The binder, a nanobody, covers a patch of strands and neighbouring loops on a PaaI family thioesterase from Nocardia. This surface mixes arginines with aromatic and aliphatic side chains. All structures and binding effects described here, however plausible, are computed rather than measured.

The target sequence is: METVDEQQERRRRWFREHWERNVAFNAFAGLVIDQWDDMAVAMRLPYRKELSAHDGIFHGGVVAAVIDTCASGAVMAGHDFVKGSRLTTISLSVQYFSVAPGEDLRAVGTCLRRGRSVHFAEARIYGWESGKLVASGQVAVNIAGERPGLEPITATDSSAGSRFR

The starting binder is: QVQLQESGGGLVQPGGSLRLSCSASGSIANIDIIGWYRQALGKQRELVANILLGISTIYIDSVKGRFTISRDNAKNMVYLQMNSLKPEDTAVYFCNANVVTLGSGFKEYDYWGQGTQVTVSS

Structure prediction before any mutation:
């Protein structure tokens, strides 16, 4: 029988794999997670022509999608799953600063504020080699309810005879 | 304005270790990206490792597990510990800092040291 802490850790590992392999856009785009913890989520997006707007330049919509998934991932990577597991994006804002032609992208997301059900995070996108700041953005997400296929955290998942409270 | 000075290069046998240091003339606590590039003779300068926002590090694949980047904000120092050195690591190593300001407009500044030679040969 898993403790509450073991249940939390299992969900954190599950969501890391889910973000990389089972979110359809992330898998299609070829996103690679380099870091997934309560400090940050870091991702690499390899350049592909199919993700571009013009030769060597990622489509602005793709950049926005990376900000969304990286920032919301930063919420999930350190999330308290007692509060639920079904995440939806409420809002996304993006500021574009420059381009990094011919480069893979590096994204780093951090959680700004954790609420009861609404959480806030940001992400910044850089050129992988150059370190040029391409874009930054902020998201608000809602986490409530349970994602299909996951059970709620149970406070009584300790072994029989454990002290309650 | 940031000025960067590398030290710690030298000649070492394969399998040996070196520690590179980068001294900065100003606080590195607010530098967006600080790290190391290298340039081998006849080749383009390539990323080796850097620290983004003090929270995320990356390494190129050929140095993962062998090199460790770190920083000391109080001393304004960045280090590259290089272990298990190979002849392919022979290059001039450059410290690099990227600073972004968003005050009265977006500005990005790129600072380079003069480089320190690392030579790995039997």
């Amino acid at each position: 029988m898993e403790t509450v802490d073991e249940q939390q850790e299992r969900r954190r590992r599950w969501f890391r794999e889910h973000w990389e392999r089972n979110v359809a856009f992330n898998a299609f785009a070829g996103l690679v997670i380099d870091q997934w913890d309560d400090m940050a989520v870091a991702m690499r997006l390899p350049y592909r022509k199919e993700l571009s707007a013009h030769d060597g330049i990622f489509h602005g919509g793709v950049v926005a999608a990376v900000i969304d998934t990286c920032a919301s991932g930063a919420v999930m990577a350190g999330h308290d799953f007692v509060k639920g597991s079904r995440l939806t994006t409420i809002s996304l804002s993006v500021q574009y600063f420059s381009v990094a032609p011919g480069e893979d992208l590096r994204a780093v997301g951090t959680c700004l504020r954790r609420g009861r059900s609404v959480h806030f995070a940001e992400a910044r996108i850089y050129g992988w080699e150059s370190g040029k700041l391409v874009a930054s953005g902020q998201v608000a997400v809602n986490i409530a309810g349970e994602r299909p296929g996951l059970e709620p955290i149970t406070a009584t998942d300790s072994s029989a005879g454990s002290r309650f409270r | 304005q940031v000025q960067l000075q590398e030290s710690g290069g030298g000649l070492v046998q394969p399998g040996g270790s070196l520690r590179l240091s980068c001294s900065a003339s100003g606080s590195i606590a607010n530098i967006d990206i600080i790290g190391w590039y290298r340039q081998a003779l006849g080749k383009q300068r390539e990323l080796v490792a850097n620290i983004l926002l003090g929270i995320s590090t990356i390494y190129i694949d050929s140095v993962k597990g062998r090199f460790t980047i770190s920083r000391d904000n109080a001393k304004n120092m960045v280090y590259l510990q290089m272990n298990s050195l190979k002849p392919e690591d022979t290059a001039v190593y450059f410290c690099n800092a990227n600073v972004v300001t968003l005050g009265s407009g977006f500005k990005e500044y790129d600072y380079w040291g003069q480089g320190t030679q690392v030579t790995v040969s039997s």

Numbering is sequential along each chain, not by an antibody scheme. Every substitution is made in the binder, and each candidate is built from and compared with the running best, initially the starting design.

The first candidate changes aspartate 32 to asparagine and asparagine 50 to arginine, and is inferior by the score. In the starting design, Asp32 of CDR1 forms a salt bridge with target Arg124, and Asn50 of CDR2 hydrogen-bonds to target Arg106. The candidate cannot be placed reliably. Losing the acid and bringing a positive charge near Arg106 could each contribute.

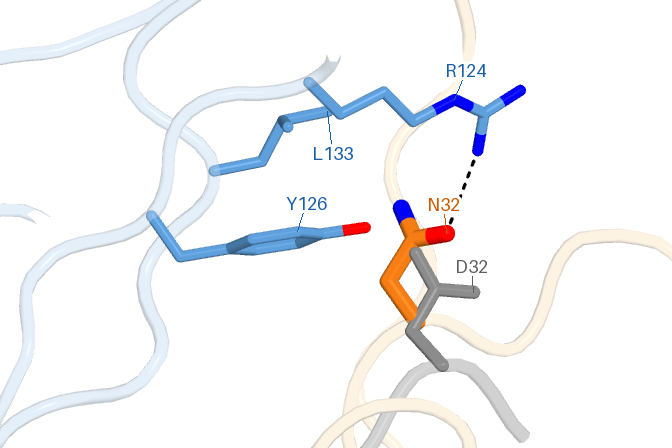
Aspartate 32 to asparagine near target Arg124 and Tyr126, with the old side chain gray, the new one orange and target residues blue. These views use one predicted model apiece and draw its polar contacts as dashes; only those that persist from model to model count as bonds in the text.

Changing isoleucine 55 to serine weakens predicted binding. This CDR2 isoleucine rests against target Ala40 and Val108, a nonpolar spot that a small polar residue probably cannot cover. No dependable complex emerges, and the starting design stays.

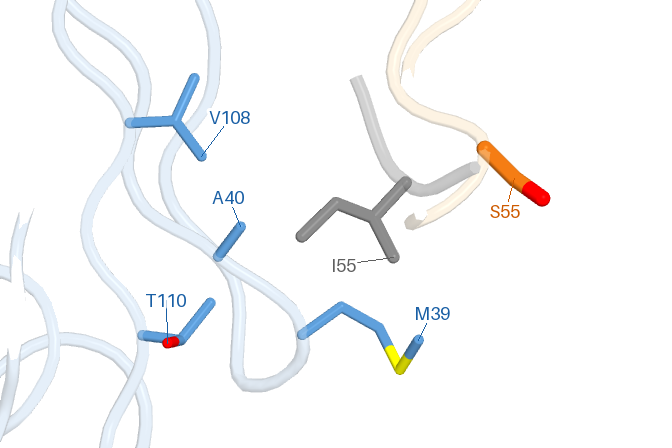
Isoleucine 55 to serine, overlaid on the earlier pose beside target Ala40 and Val108.

With leucine 52 to phenylalanine and isoleucine 58 to leucine, the design is far superior by the score and becomes the running best. Both CDR2 positions keep their target partners: Arg106, Val108 and Tyr126 for position 52, and Arg106 and Trp128 for position 58. Nearby, binder Leu53 gains contact with target Arg124, Ser56 hydrogen-bonds to target Gln35, and the Thr57 backbone bonds to Arg106, which loses its bonds to Asn50 and the Ser56 backbone. The pair may seat the loop better, but their contributions are not separated.

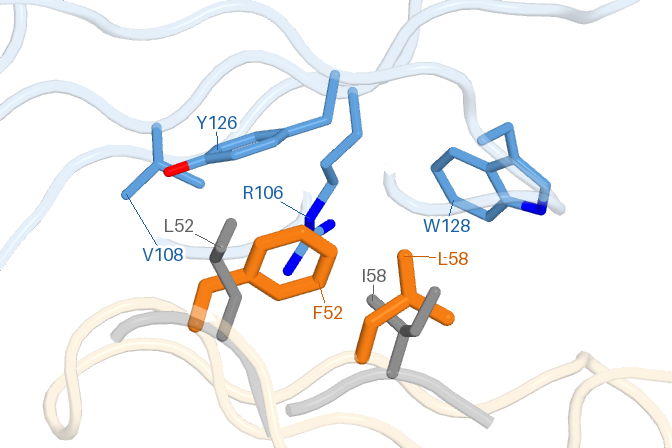
Leucine 52 to phenylalanine and isoleucine 58 to leucine, with target Arg106, Val108, Tyr126 and Trp128.

The next candidate combines isoleucine 33 to histidine, phenylalanine 52 to lysine, leucine 58 to isoleucine and glutamate 108 to methionine. Predicted binding is much weaker, and the binder's position is uncertain. In the running best, Ile33 lies against target Tyr126 and Gly131, and Glu108 bonds to the backbone of target Leu133. Lys52 would also put a positive charge where a ring met Arg106. No single cause can be assigned.

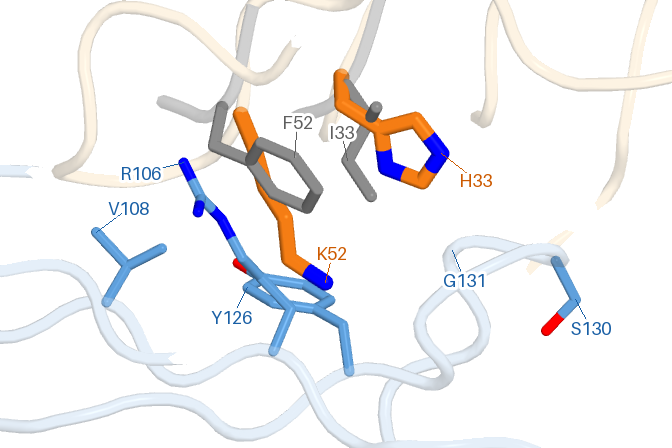
Phenylalanine 52 to lysine and isoleucine 33 to histidine, overlaid on the earlier pose near target Arg106, Tyr126 and Gly131.

Isoleucine 55 to phenylalanine, together with threonine 57 to isoleucine, is inferior by the score. Position 57 keeps its backbone bond to target Arg106. Phe55 reaches target Met39 and Thr110 as well as Ala40, but loses the backbone hydrogen bond that Ile55 makes to Gln35. The wider contact may not repay that loss.

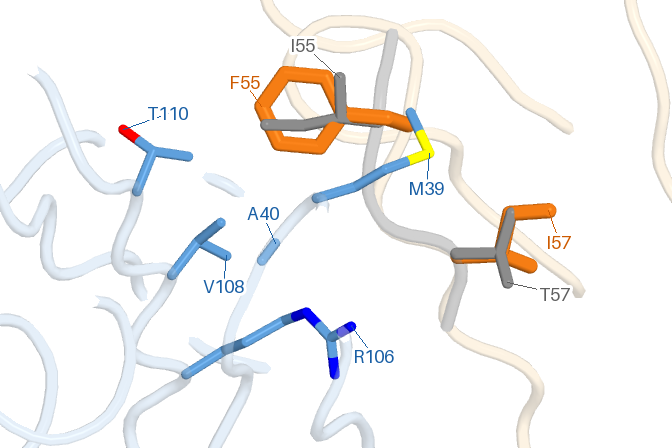
Isoleucine 55 to phenylalanine and threonine 57 to isoleucine, with target Met39, Ala40, Arg106 and Thr110.

Leucine 53 to threonine with leucine 58 to tryptophan gives much weaker predicted binding and no trustworthy placement. Threonine shortens the side chain lying along target Arg124, while tryptophan adds bulk beside Arg106 and Trp128. Either could unsettle CDR2.

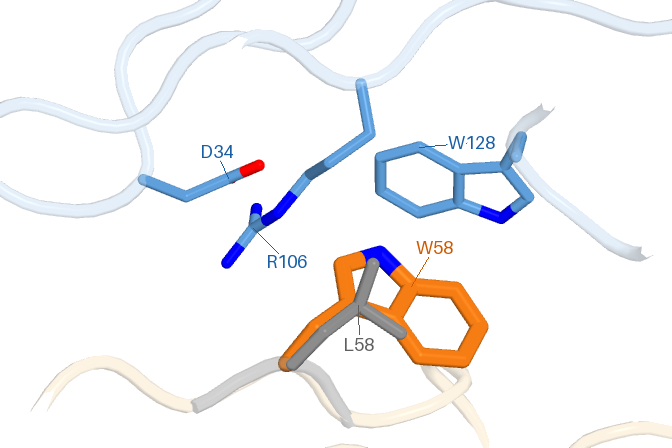
Leucine 58 to tryptophan, overlaid on the earlier pose near target Arg106 and Trp128.

Changing only glutamate 108 to isoleucine leaves the design far inferior by the score. This CDR3 glutamate lies against target Lys132 and hydrogen-bonds to the Leu133 backbone. An isoleucine side chain cannot make that bond, which may explain why the model finds no reliable arrangement.

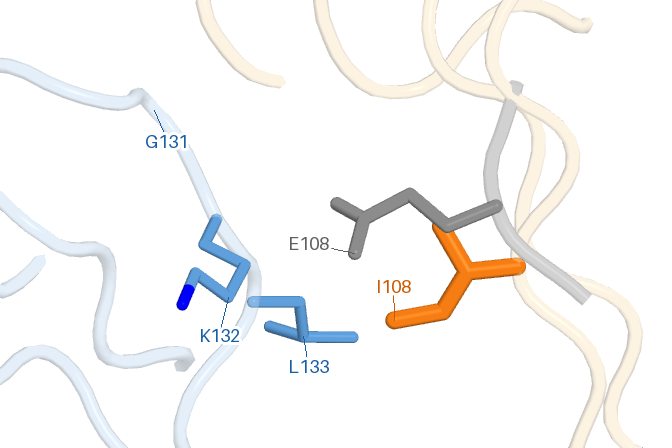
Glutamate 108 to isoleucine beside target Gly131, Lys132 and Leu133.

Predicted binding is stronger with valine 100 to threonine and glutamate 108 to glutamine, and both are carried forward. Gln108 hydrogen-bonds to the backbone of both Gly131 and Leu133 in the target, and rests against Lys132 and Leu133. Its amide can donate as well as accept hydrogen bonds, which suits an exposed backbone. In the same loop, Thr100 only grazes Leu133, where Val100 had no stable contact. Glutamine is the likelier contributor, though it is not tested alone.

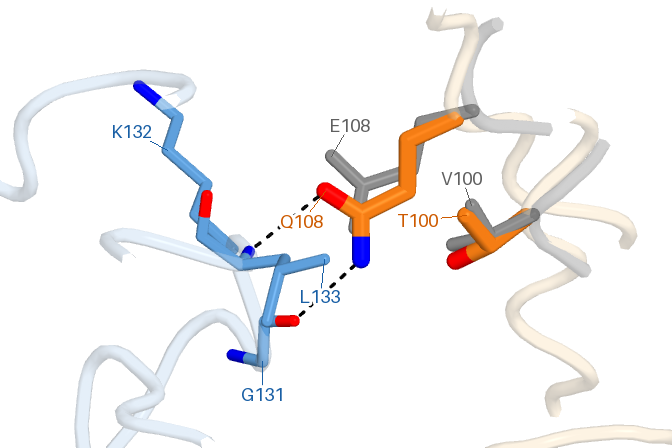
Glutamate 108 to glutamine and valine 100 to threonine, with target Gly131, Lys132 and Leu133.

Aspartate 32 to valine and isoleucine 33 to valine make predicted binding much weaker, with no credible complex. The first removes the charge facing target Arg124, and the second trims the side chain against Tyr126 and Gly131. Both plausibly loosen the hold of CDR1.

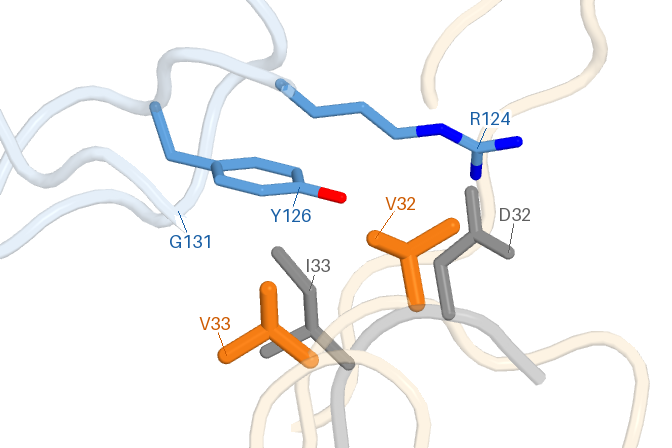
Aspartate 32 and isoleucine 33 each to valine, near target Arg124, Tyr126 and Gly131.

Threonine 57 to isoleucine, now on its own, is superior by the score and joins the running best. Its backbone bond to target Arg106 is unchanged, so the contacts do not explain the gain. The result suggests that Phe55 was the liability in the earlier pairing, although the background now differs.

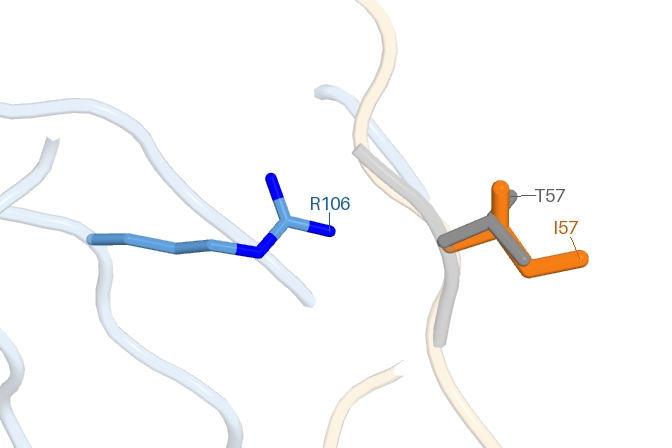
Threonine 57 to isoleucine beside target Arg106.

Another candidate carries alanine 29 to serine, aspartate 32 to glutamate, asparagine 98 to lysine and leucine 102 to tryptophan. Predicted binding is stronger, and all four are kept. Asp32 had come to make only a marginal contact with target Arg124, whereas the longer Glu32 forms a salt bridge with it and also bonds to and rests against Tyr126. In CDR3, Lys98 turns glancing contacts into a hydrogen bond to the target Ser130 backbone and packing against Gly131. Trp102 covers target Phe97, which leucine only brushed, and Leu133, which Gln108 no longer packs against. Position 29 makes no stable contact either way. Longer side chains appear to close several gaps, but the credit belongs to the set.

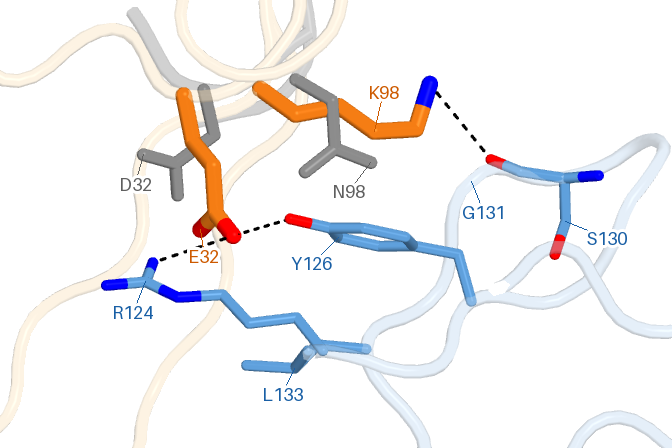
Aspartate 32 to glutamate and asparagine 98 to lysine, with target Arg124, Tyr126, Ser130 and Gly131.

Leucine 53 to glutamate plus leucine 58 to isoleucine is inferior by the score. Glu53 gives up the contact with target Arg124 for one with Val108 and a hydrogen bond to Tyr126, but sits close to target Glu122, where repulsion is likely. Ile58 keeps the same partners as leucine, though a poorer fit cannot be excluded.

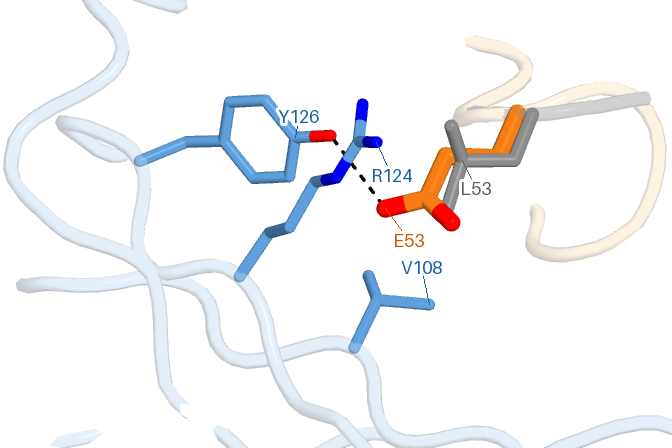
Leucine 53 to glutamate among target Val108, Arg124 and Tyr126.

Glutamate 32 to aspartate with phenylalanine 106 to valine leaves predicted binding essentially unchanged, and the running best is retained. Asp32 keeps the salt bridge to target Arg124 but loses Tyr126. In CDR3, Val106 still meets target Phe97 but, unlike phenylalanine, misses Leu133. New contacts from binder Trp102 to Arg124 and from Gln108 to Leu133 may compensate.

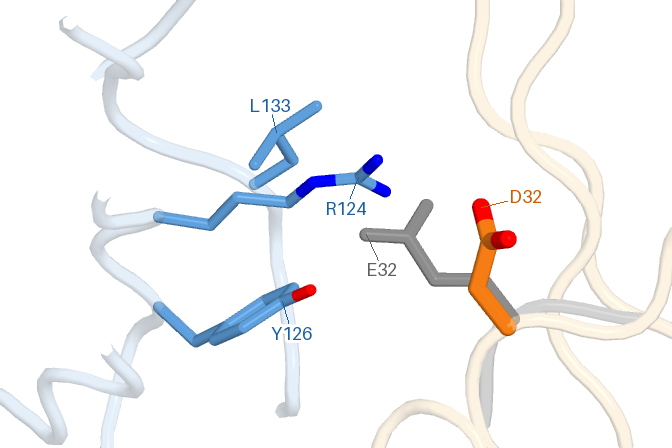
Glutamate 32 to aspartate near target Arg124 and Tyr126.

The pairing of isoleucine 55 to glutamine and isoleucine 57 to leucine is inferior by the score. The backbone bonds to target Gln35 and Arg106 persist, but Gln55 loses the packing against Met39 and Ala40. As with serine, a polar side chain seems ill suited here, although Leu57 may share the cost.

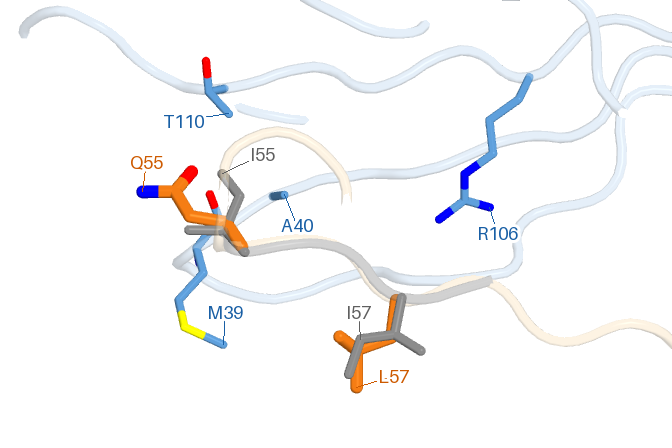
Isoleucine 55 to glutamine and isoleucine 57 to leucine, with target Met39, Ala40 and Arg106.

Phenylalanine 52 to valine, isoleucine 55 to phenylalanine, leucine 58 to isoleucine and tryptophan 102 to tyrosine together weaken predicted binding. The smaller Val52 no longer reaches target Arg106. Phe55 again gains Thr110 while losing its bond to target Gln35, and binder Ser56 loses its own bond to that residue. Ile58 and Tyr102 keep their partners, so the visible losses lie in CDR2.

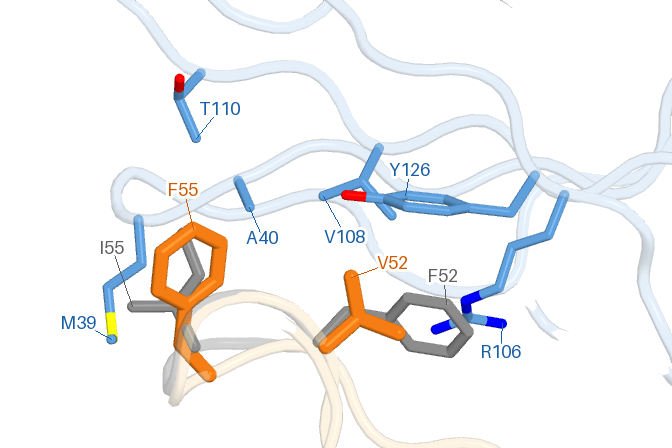
Isoleucine 55 to phenylalanine and phenylalanine 52 to valine, with target Met39, Ala40, Arg106, Val108 and Thr110.

With leucine 58 to arginine alone, the design is far inferior by the score. Arg58 still lies against target Arg106 and Trp128, but the binder's framework Leu47 loses its packing against target Glu129. The longer side chain may disturb the local fit, and its charge is probably unwelcome beside Arg106.

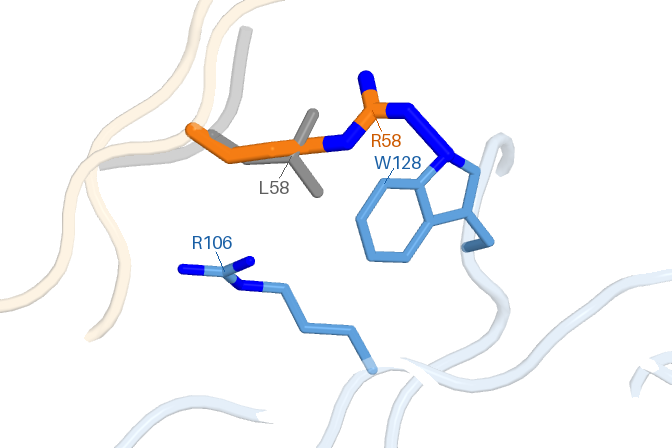
Leucine 58 to arginine beside target Arg106 and Trp128.

Leucine 58 to tryptophan, also alone, makes predicted binding much weaker. Contact with target Arg106 and Trp128 again survives while that between binder Leu47 and target Glu129 disappears. Because tryptophan is uncharged, the shared pattern points to excess size at this position.

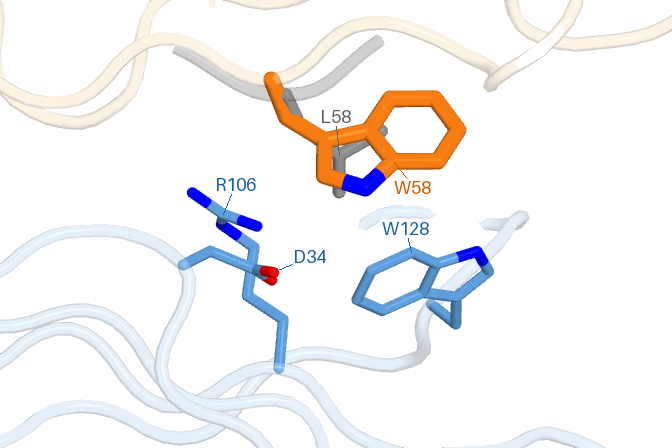
Leucine 58 to tryptophan with target Asp34, Arg106 and Trp128.

A candidate with glutamate 32 to aspartate, phenylalanine 52 to glutamine, leucine 53 to lysine and lysine 98 to arginine is far inferior by the score and has no dependable placement. Gln52 removes the ring lying across target Arg106, Val108 and Tyr126, and Lys53 brings a positive charge toward Arg124. Asp32 was tolerated earlier, but the change to the residue bonding target Ser130 may also matter.

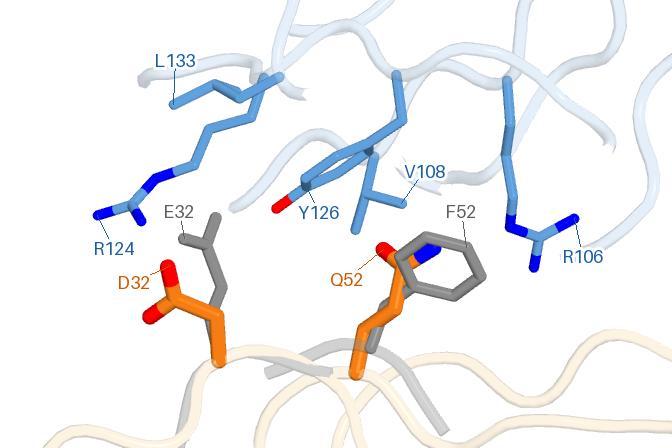
Phenylalanine 52 to glutamine and glutamate 32 to aspartate, overlaid on the earlier pose near target Arg106, Val108, Arg124 and Tyr126.

The overall best design is the one that introduced Ser29, Glu32, Lys98 and Trp102, and it also inherits Phe52, Ile57, Leu58, Thr100 and Gln108. It is far superior to the starting design by the score, and its interface is predicted with confidence.

Its sequence is: QVQLQESGGGLVQPGGSLRLSCSASGSISNIEIIGWYRQALGKQRELVANIFLGISILYIDSVKGRFTISRDNAKNMVYLQMNSLKPEDTAVYFCNAKVTTWGSGFKQYDYWGQGTQVTVSS

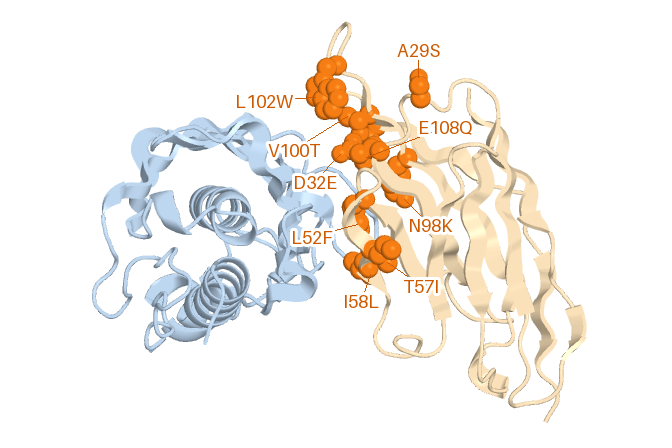
The final complex, with the target pale blue, the binder pale orange and the side chains that differ from the start as orange spheres.

On the target's strands, the predictions favor a nonpolar CDR2: phenylalanine at binder position 52 across Arg106, Val108 and Tyr126, leucine at 53 along Arg124, isoleucine at 55 by Met39 and Ala40, and leucine at 58 against Arg106 and Trp128. Hydrogen bonds from positions 55 to 57 tie this loop to target Gln35 and Arg106, with isoleucine preferred at 57. In CDR1, they favor an acid at 32 facing target Arg124 and isoleucine at 33 against Tyr126.

Along the target's loops, the favored binder has glutamine at 108 and lysine at 98 bonding to the backbone from Ser130 to Leu133, while framework Tyr37 and Leu47 hold Glu129. Tryptophan at 102 and phenylalanine at 106 cover target Phe97 and Leu133, though 106 appears more forgiving.

The clearest things to avoid, by these predictions, are bulky residues at 58, serine at 55 and isoleucine at 108. Evidence from combined substitutions also argues against losing the acid at 32, placing phenylalanine or glutamine at 55, shrinking or making polar position 52, and bringing like charges near target Arg106, Arg124 or Glu122.